The target is the C-terminal domain of AlkX, a helix-turn-helix transcriptional regulator from Nocardioides albidus. The site is a largely helical surface, where nonpolar side chains lie among charged and polar ones.

The target sequence: MLVGHADDPRTGLEEGLRLFLETAAEDPLIGRVRSGDAHHDLVRIVTTDAAPLLVRVAEHLETAATAAWPHVDPATRGELARVLARLAVGYVTMPPEYDDSPAAIAAGLSVLLAPR

We start from this 93-residue minibinder: MIDKEEFEEFFEEFLELAEEDPEDAEELLEEYEDEDVKEAAQILLYFLYIVEIAFYYFLVYSNGGNPESIEKLEEFRKRREKFRKKYLKKRKQ

A model of the two together, with the target as the first chain:
């Protein structure tokens, strides 16, 4: 595995987001959710009843945010993690509505969301 | 038709197990009889593997390649690929 941006958490966030979005865009299992071929109960628990999923994802992202930005206020890191979790679920359940590439979306989100 | 409360209880137990011991979560799926619930849980487990891969990839870039993070990244990559092959093979049969 190439390590190109060690000690740069904004670039780390961008690369993680890009990998996630690229994987979601080409994945046939995720495609079933996006196309409506998935069972209604699955759609419900990843949209309207997604709290258990969102909590689990946010816990992992908060660990990463704590490691990446230990100097940032813990409440801010927690909010970042929760925002990222919701964005991840949103991109699983619906494709991007514009023609932006996964790389462009990841770059924009990392600039917008990564604390200094 | 799936009982909403029964599905939610199974799903919460499955998520908790999948985070702590993904192989045990996969085994739990093989025991469940409702094919609609099983398919839903398989897709969710696959989603969680993708999240873990992205998470550990982010950590590797953020912390200079900490060996524990690299080990976890490779572990989840293997789990995702194994699970993907098993799931897609089953669907084509």
């Amino acid at each position: 595995m190439l390590v190109g941006h060690a000690d740069d958490p904004r670039t780390g966030l961008e690369e993680g987001l890009r990998l996630f979005l690229e994987t979601a865009a080409e994945d046939p299992l995720i495609g079933r959710v996006r196309s409506g071929d998935a069972h209604h109960d699955l759609v419900r628990i990843v949209t309207t009843d997604a709290a258990p999923l969102l909590v689990r994802v946010a816990e992992h992202l908060e660990t990463a945010a704590t490691a990446a930005w230990p100097h940032v206020d813990p409440a801010t890191r927690g909010e970042l993690a929760r925002v990222l979790a919701r964005l991840a679920v949103g991109y699983v359940t619906m494709p991007p509505e514009y023609d932006d590439s996964p790389a462009a979306i990841a770059a924009g989100l990392s600039v917008l969301l990564a604390p200094r | 038709m799936i009982d909403k409360e029964e599905f939610e209880e199974f799903f919460e137990e499955f998520l908790e197990l999948a985070e702590e011991d993904p192989e045990d979560a996969e085994e739990l799926l093989e025991e469940y009889e409702d094919e609609d619930v099983k398919e839903a849980a398989q897709i969710l487990l696959y989603f969680l593997y993708i999240v873990e891969i992205a998470f550990y990839y982010f950590l590797v870039y953020s912390n200079g390649g900490n060996p524990e993070s690299i080990e976890k990244l490779e572990e989840f990559r293997k789990r995702r690929e194994k699970f993907r092959k098993k799931y897609l093979k089953k669907r084509k049969q």

Every effect we discuss comes from a predicted structure's interface rating, so structures and outcomes alike are computed, not measured. Each variant is made from the best design so far, the baseline, and compared with it. Substitutions are always in the binder.

## Y46N and I50H

We begin in helix 3 with Y46N and I50H, and the modelled interface improves. N46 keeps the tyrosine's hydrogen bond to target D27. H50 rests against target F20, T23 and I30, as isoleucine does, and adds hydrogen bonds to T23 and D27. A polar ring plausibly suits this mixed patch, though we cannot separate the two substitutions. Both enter the baseline.

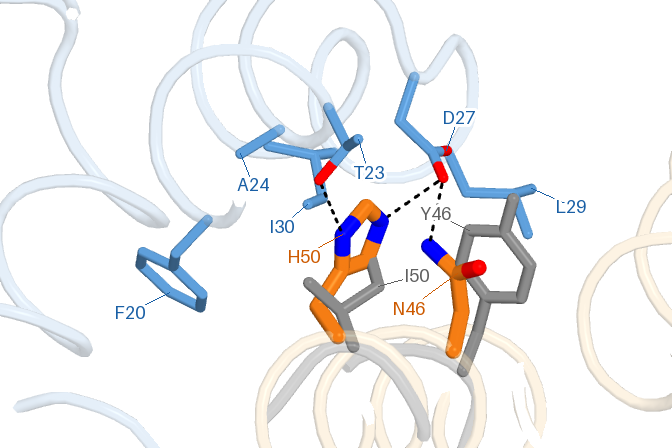
Y46N and I50H near target F20, T23, D27 and L29, with old side chains in gray, new ones in orange and target residues in blue. Dashes in these pictures mark polar contacts in a single prediction; some don't hold up in repeat predictions, and the text doesn't count them.

## F58G

With F58G, the modelled interface is essentially unchanged. The phenylalanine covers target G12, L13, A64, A68 and W69, while glycine only grazes G12 and G16. New contacts elsewhere, including a hydrogen bond from binder Y57 to target R18, may compensate. We keep F58.

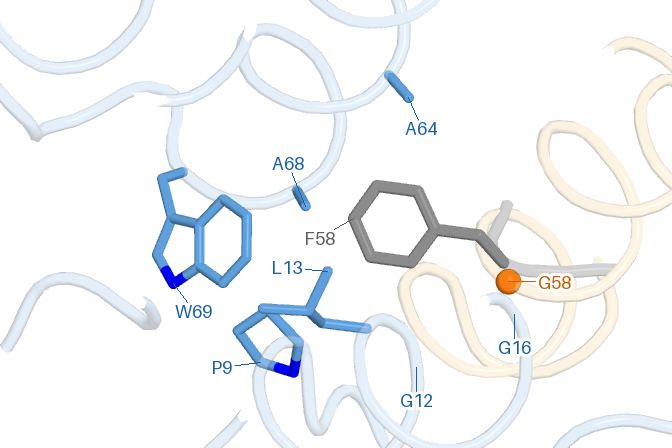
F58G beside target G12, L13, A64, A68 and W69.

## M1I and I53T

Pair M1I with I53T, and the modelled interface deteriorates. The variant cannot be placed confidently on the target. Beforehand, binder M1 only brushes target H39 and D41, and binder I53 only brushes target L19, so these contacts do not explain the result. The baseline stands.

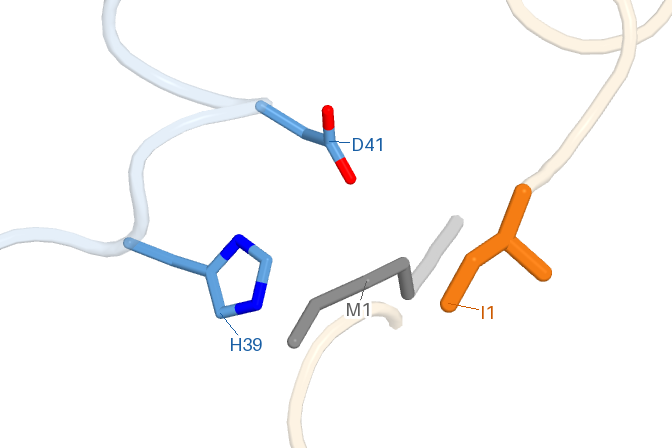
M1I near target H39 and D41, with the variant laid onto the earlier design's pose.

## Q42V and H50W

The modelled interface deteriorates under Q42V and H50W. Binder position 42 goes from no stable contact to a faint one with target L29. Tryptophan at 50 touches only target T23, giving up both of histidine's hydrogen bonds and its other packing. That loss is the likelier cause, and we retain neither substitution.

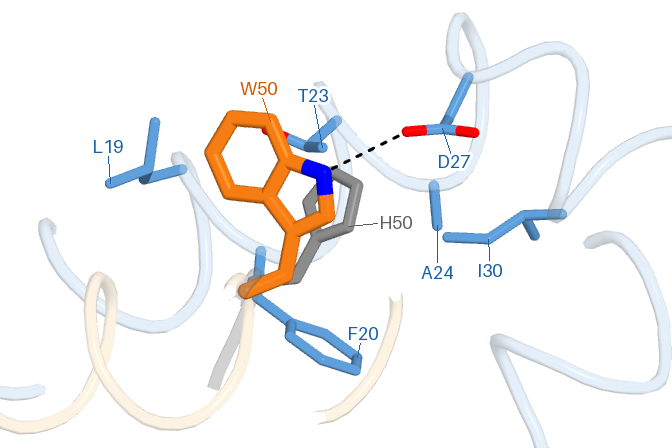
H50W among target F20, T23, D27 and I30.

## I53K and R91Q

Next come I53K and R91Q, and the modelled interface deteriorates. Glutamine would remove a positive charge near target R32, which sounds helpful, but no reliable pose emerges. This is our second polar replacement of binder I53 with that result. Perhaps the isoleucine supports the binder's own fold, though neither variant isolates it. The baseline stays.

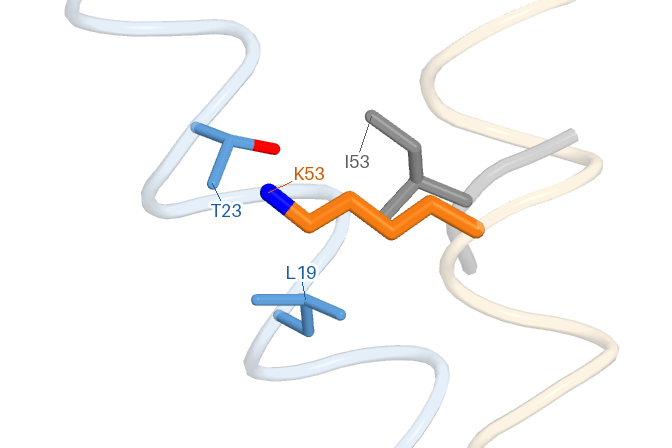
I53K near target L19 and T23.

## A40G and F83Y

When we combine A40G and F83Y, the modelled interface deteriorates. In the baseline, binder A40 sits against target L42 and binder F83 hardly reaches target L29. The variant's placement is uncertain. Glycine removes a methyl group and can loosen a helix, but the tyrosine could also be responsible. We set both aside.

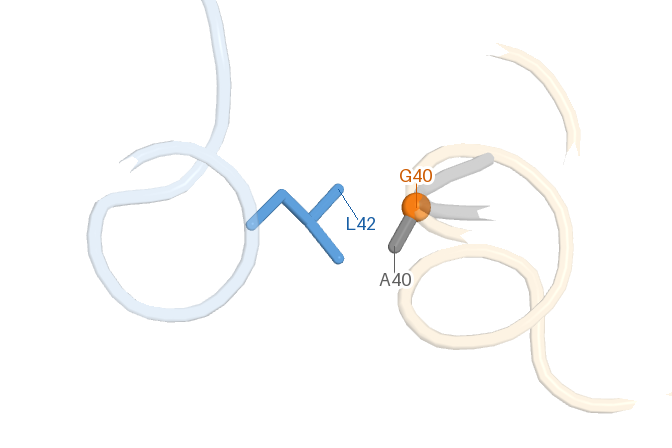
A40G next to target L42.

## F47K

F47K comes alone, and the modelled interface deteriorates. The phenylalanine nestles among target F20, L53 and V92, and with lysine there is no dependable pose. The natural inference is that this nonpolar pocket cannot accommodate a charge in place of a hydrophobic ring. F47 stays.

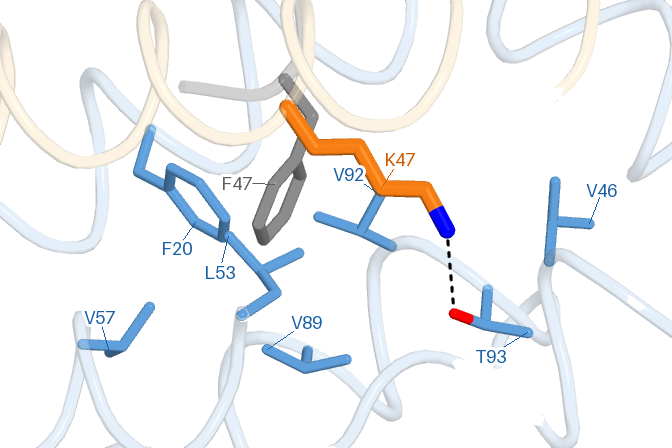
F47K among target F20, L53, V57, V89 and V92.

## F7W and N46S

With F7W and N46S together, the modelled interface improves. In helix 1, F7 lies against target I45, whereas W7 meets target H39 and D41 and hydrogen-bonds to D41, something phenylalanine cannot offer. Serine at 46 preserves the bond to target D27 without asparagine's packing against L29. The added hydrogen bond may help, but the credit belongs to the pair, and both carry forward.

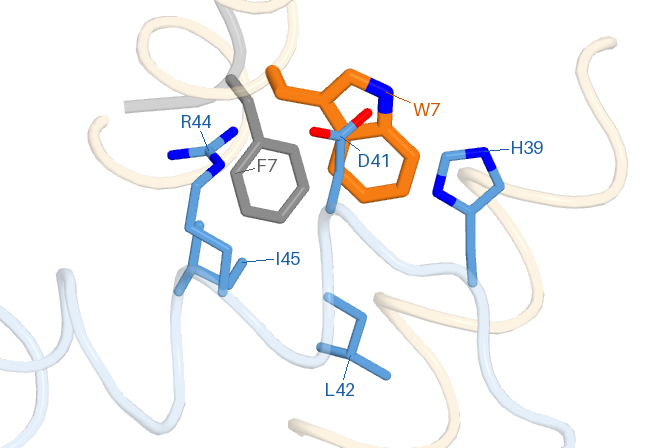
F7W beside target H39, D41 and I45.

## I53F and L59I

For I53F with L59I, the modelled interface deteriorates. Binder F53 makes fuller contact with target L19, and I59 meets target A64 just as leucine does. These contacts offer no clear explanation, but they show that touching more of the target need not help. We keep the baseline.

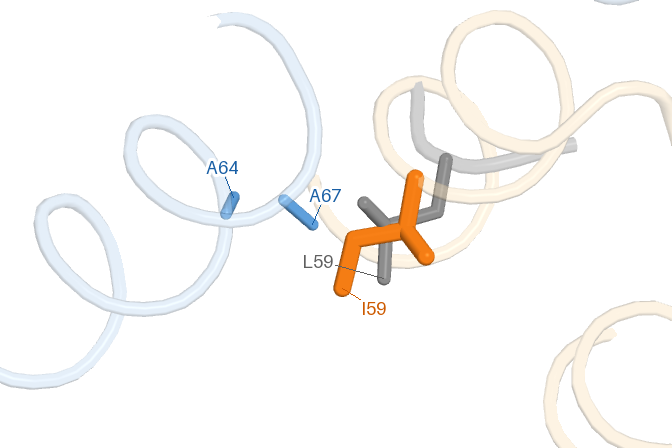
L59I near target A64 and A67.

## H50N

Make the single substitution H50N, and the modelled interface deteriorates. Asparagine still touches target F20 and T23 and bonds to D27, but loses the hydrogen bond to T23 and the contact with A24. Histidine's size and paired hydrogen bonds seem to matter, which also fits the tryptophan variant. H50 remains.

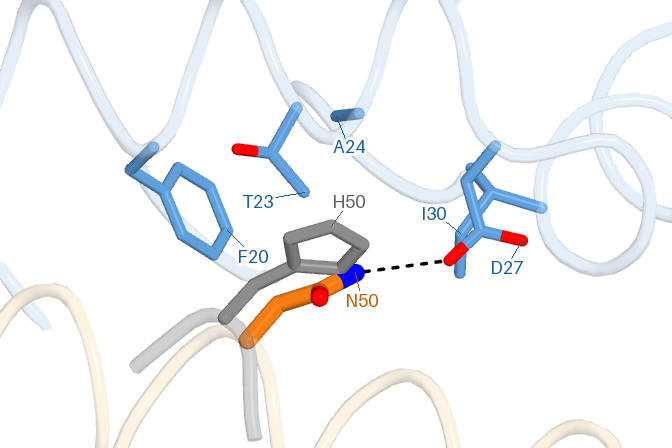
H50N beside target F20, T23, A24 and D27.

## W7R

W7R leaves the modelled interface about level. Arginine gives up the contacts with target H39 and D41, lies against I45 and forms a salt bridge with D49. One polar partnership apparently stands in for another, and the baseline keeps W7.

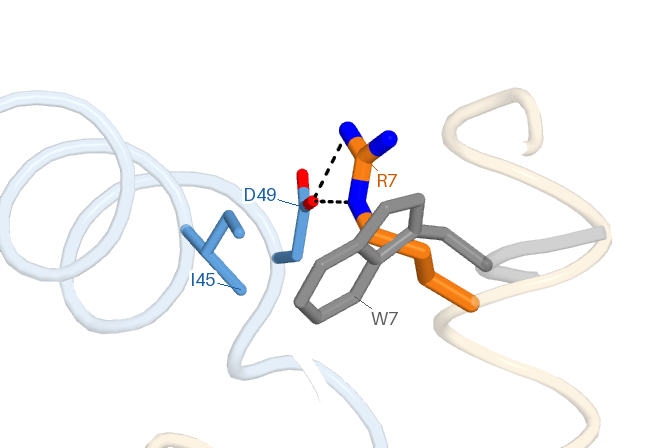
W7R near target I45 and D49, with the old binder laid onto the new pose.

## I43F and S46N

The modelled interface holds steady with I43F and S46N. Phenylalanine retains isoleucine's contacts with target L29, V33 and L42 and adds I30 and V46. Asparagine keeps the bond to target D27 and regains L29. Contacts disappear elsewhere, including binder L44 with target L42, and may offset these gains. Neither substitution is adopted here.

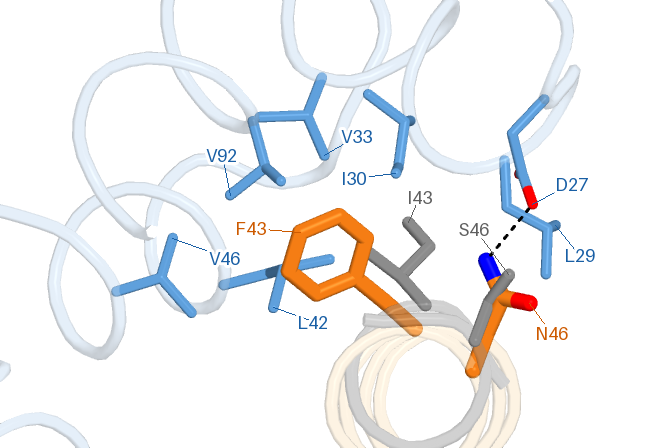
I43F and S46N near target D27, L29, I30, V33, L42 and V46.

## L15S and L88E

After L15S and L88E, the modelled interface deteriorates. Binder L15 spans target P52, L53 and R56, while serine reaches only R56, albeit with a hydrogen bond. Binder L88 leans on target L29, while glutamate merely skims P28. Lost hydrophobic packing at either position could be the cause, and both leucines stay.

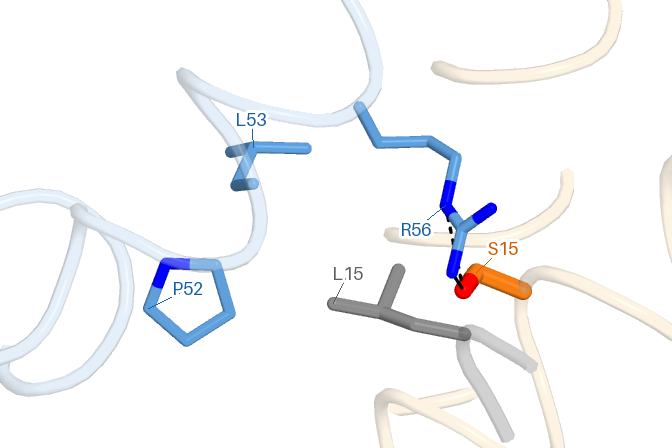
L15S beside target P52, L53 and R56.

## L44M and F58Y

Now take L44M and F58Y: the modelled interface deteriorates sharply. Position 44 shifts from target L42 to I45 and L53. Y58 hydrogen-bonds to the backbone of target A68 but loses P9, L13 and W69, and binder W7 loses its bond to target D41. Since glycine is tolerated at 58, lost packing there is a weak explanation. The hydroxyl or the methionine may instead disturb how the binder sits. We discard both.

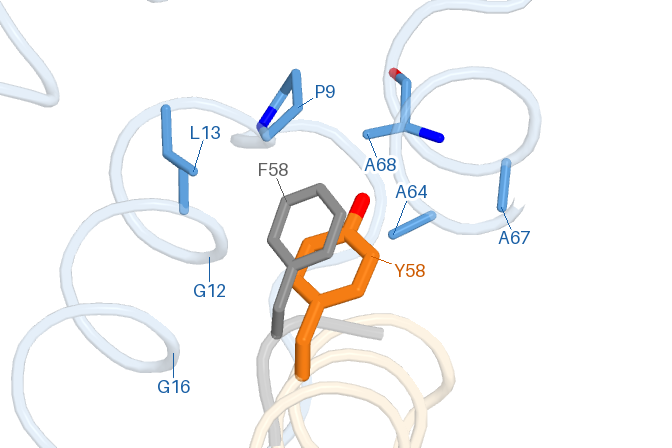
F58Y among target P9, G12, L13, A64 and A68.

## N63L

On its own, N63L improves the modelled interface. Asparagine scarcely touches target D7, and leucine adds only a faint contact with A67. The contacts do little to explain the gain, although leucine's greater preference for helices could steady this part of helix 3. L63 joins the baseline.

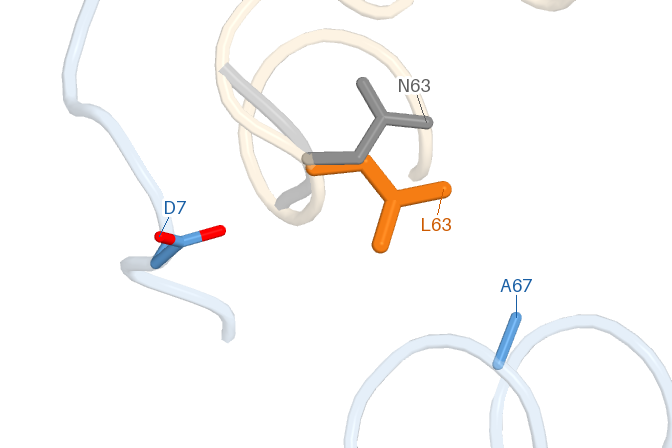
N63L near target D7 and A67.

## I43F and Y61K

We try I43F with Y61K, and the modelled interface improves. F43 leaves target L29, keeps V33 and L42, and gains I30, V46 and V92. Lysine trades tyrosine's spread over target H5, T11, G12 and E15 for packing and a salt bridge with E15. Because I43F brings no gain alongside S46N, the charge pairing may contribute, but neither substitution is tested alone. We adopt both.

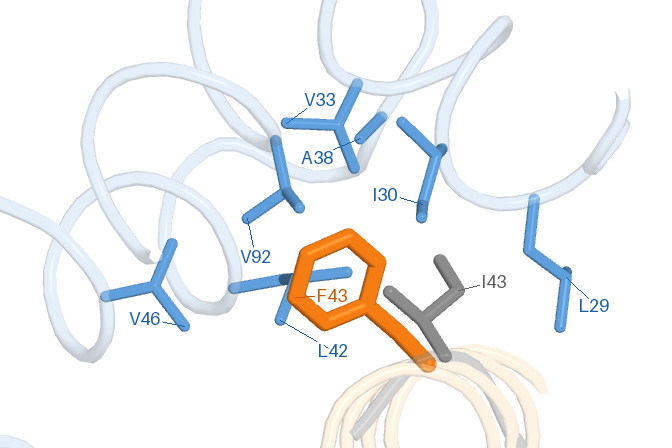
I43F among target I30, V33, L42, V46 and V92.

## What the predictions favor

That variant is our best design. It carries F7W, I43F, Y46S, I50H, Y61K and N63L, and its modelled interface is confidently predicted and greatly improved over the start.

Its sequence: MIDKEEWEEFFEEFLELAEEDPEDAEELLEEYEDEDVKEAAQFLLSFLYHVEIAFYYFLVKSLGGNPESIEKLEEFRKRREKFRKKYLKKRKQ

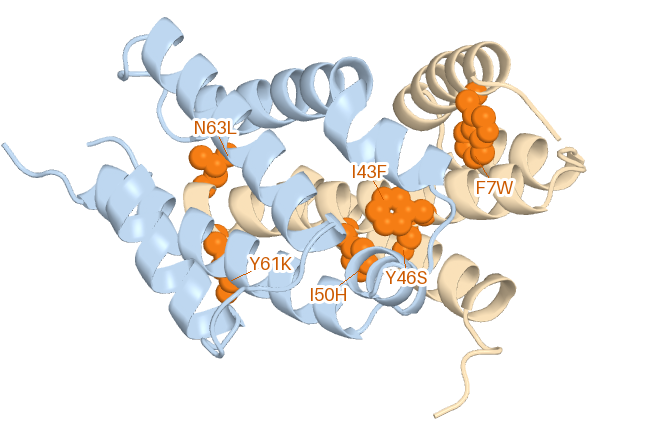
The whole final complex, with the target in pale blue, the binder in pale orange and side chains that differ from the start as orange spheres.

The predictions favor a hydrophobic center on binder helix 3, with F47 in the pocket around target F20, L53 and V92, and a nonpolar residue at 43 against target V33 and L42. Leucines at binder 15 and 88 extend this packing, although they are tested only together.

Around that center, the model prefers well-matched polar groups. Histidine at binder 50 bonds to target T23 and D27, while serine or asparagine at 46 also engages D27. At binder 7, tryptophan paired with target D41 does about as well as arginine paired with D49. Lysine at 61 complements target E15, and leucine is favored at 63 for less obvious reasons.

The clearest things to avoid are lysine at binder 47, asparagine at 50, and L44M combined with F58Y. Tryptophan at 50, glycine at 40 and replacements of I53 also deserve caution, though each comes with a second substitution. And a well-packed residue is not always essential: in the model, binder F58 can shrink to glycine at little cost.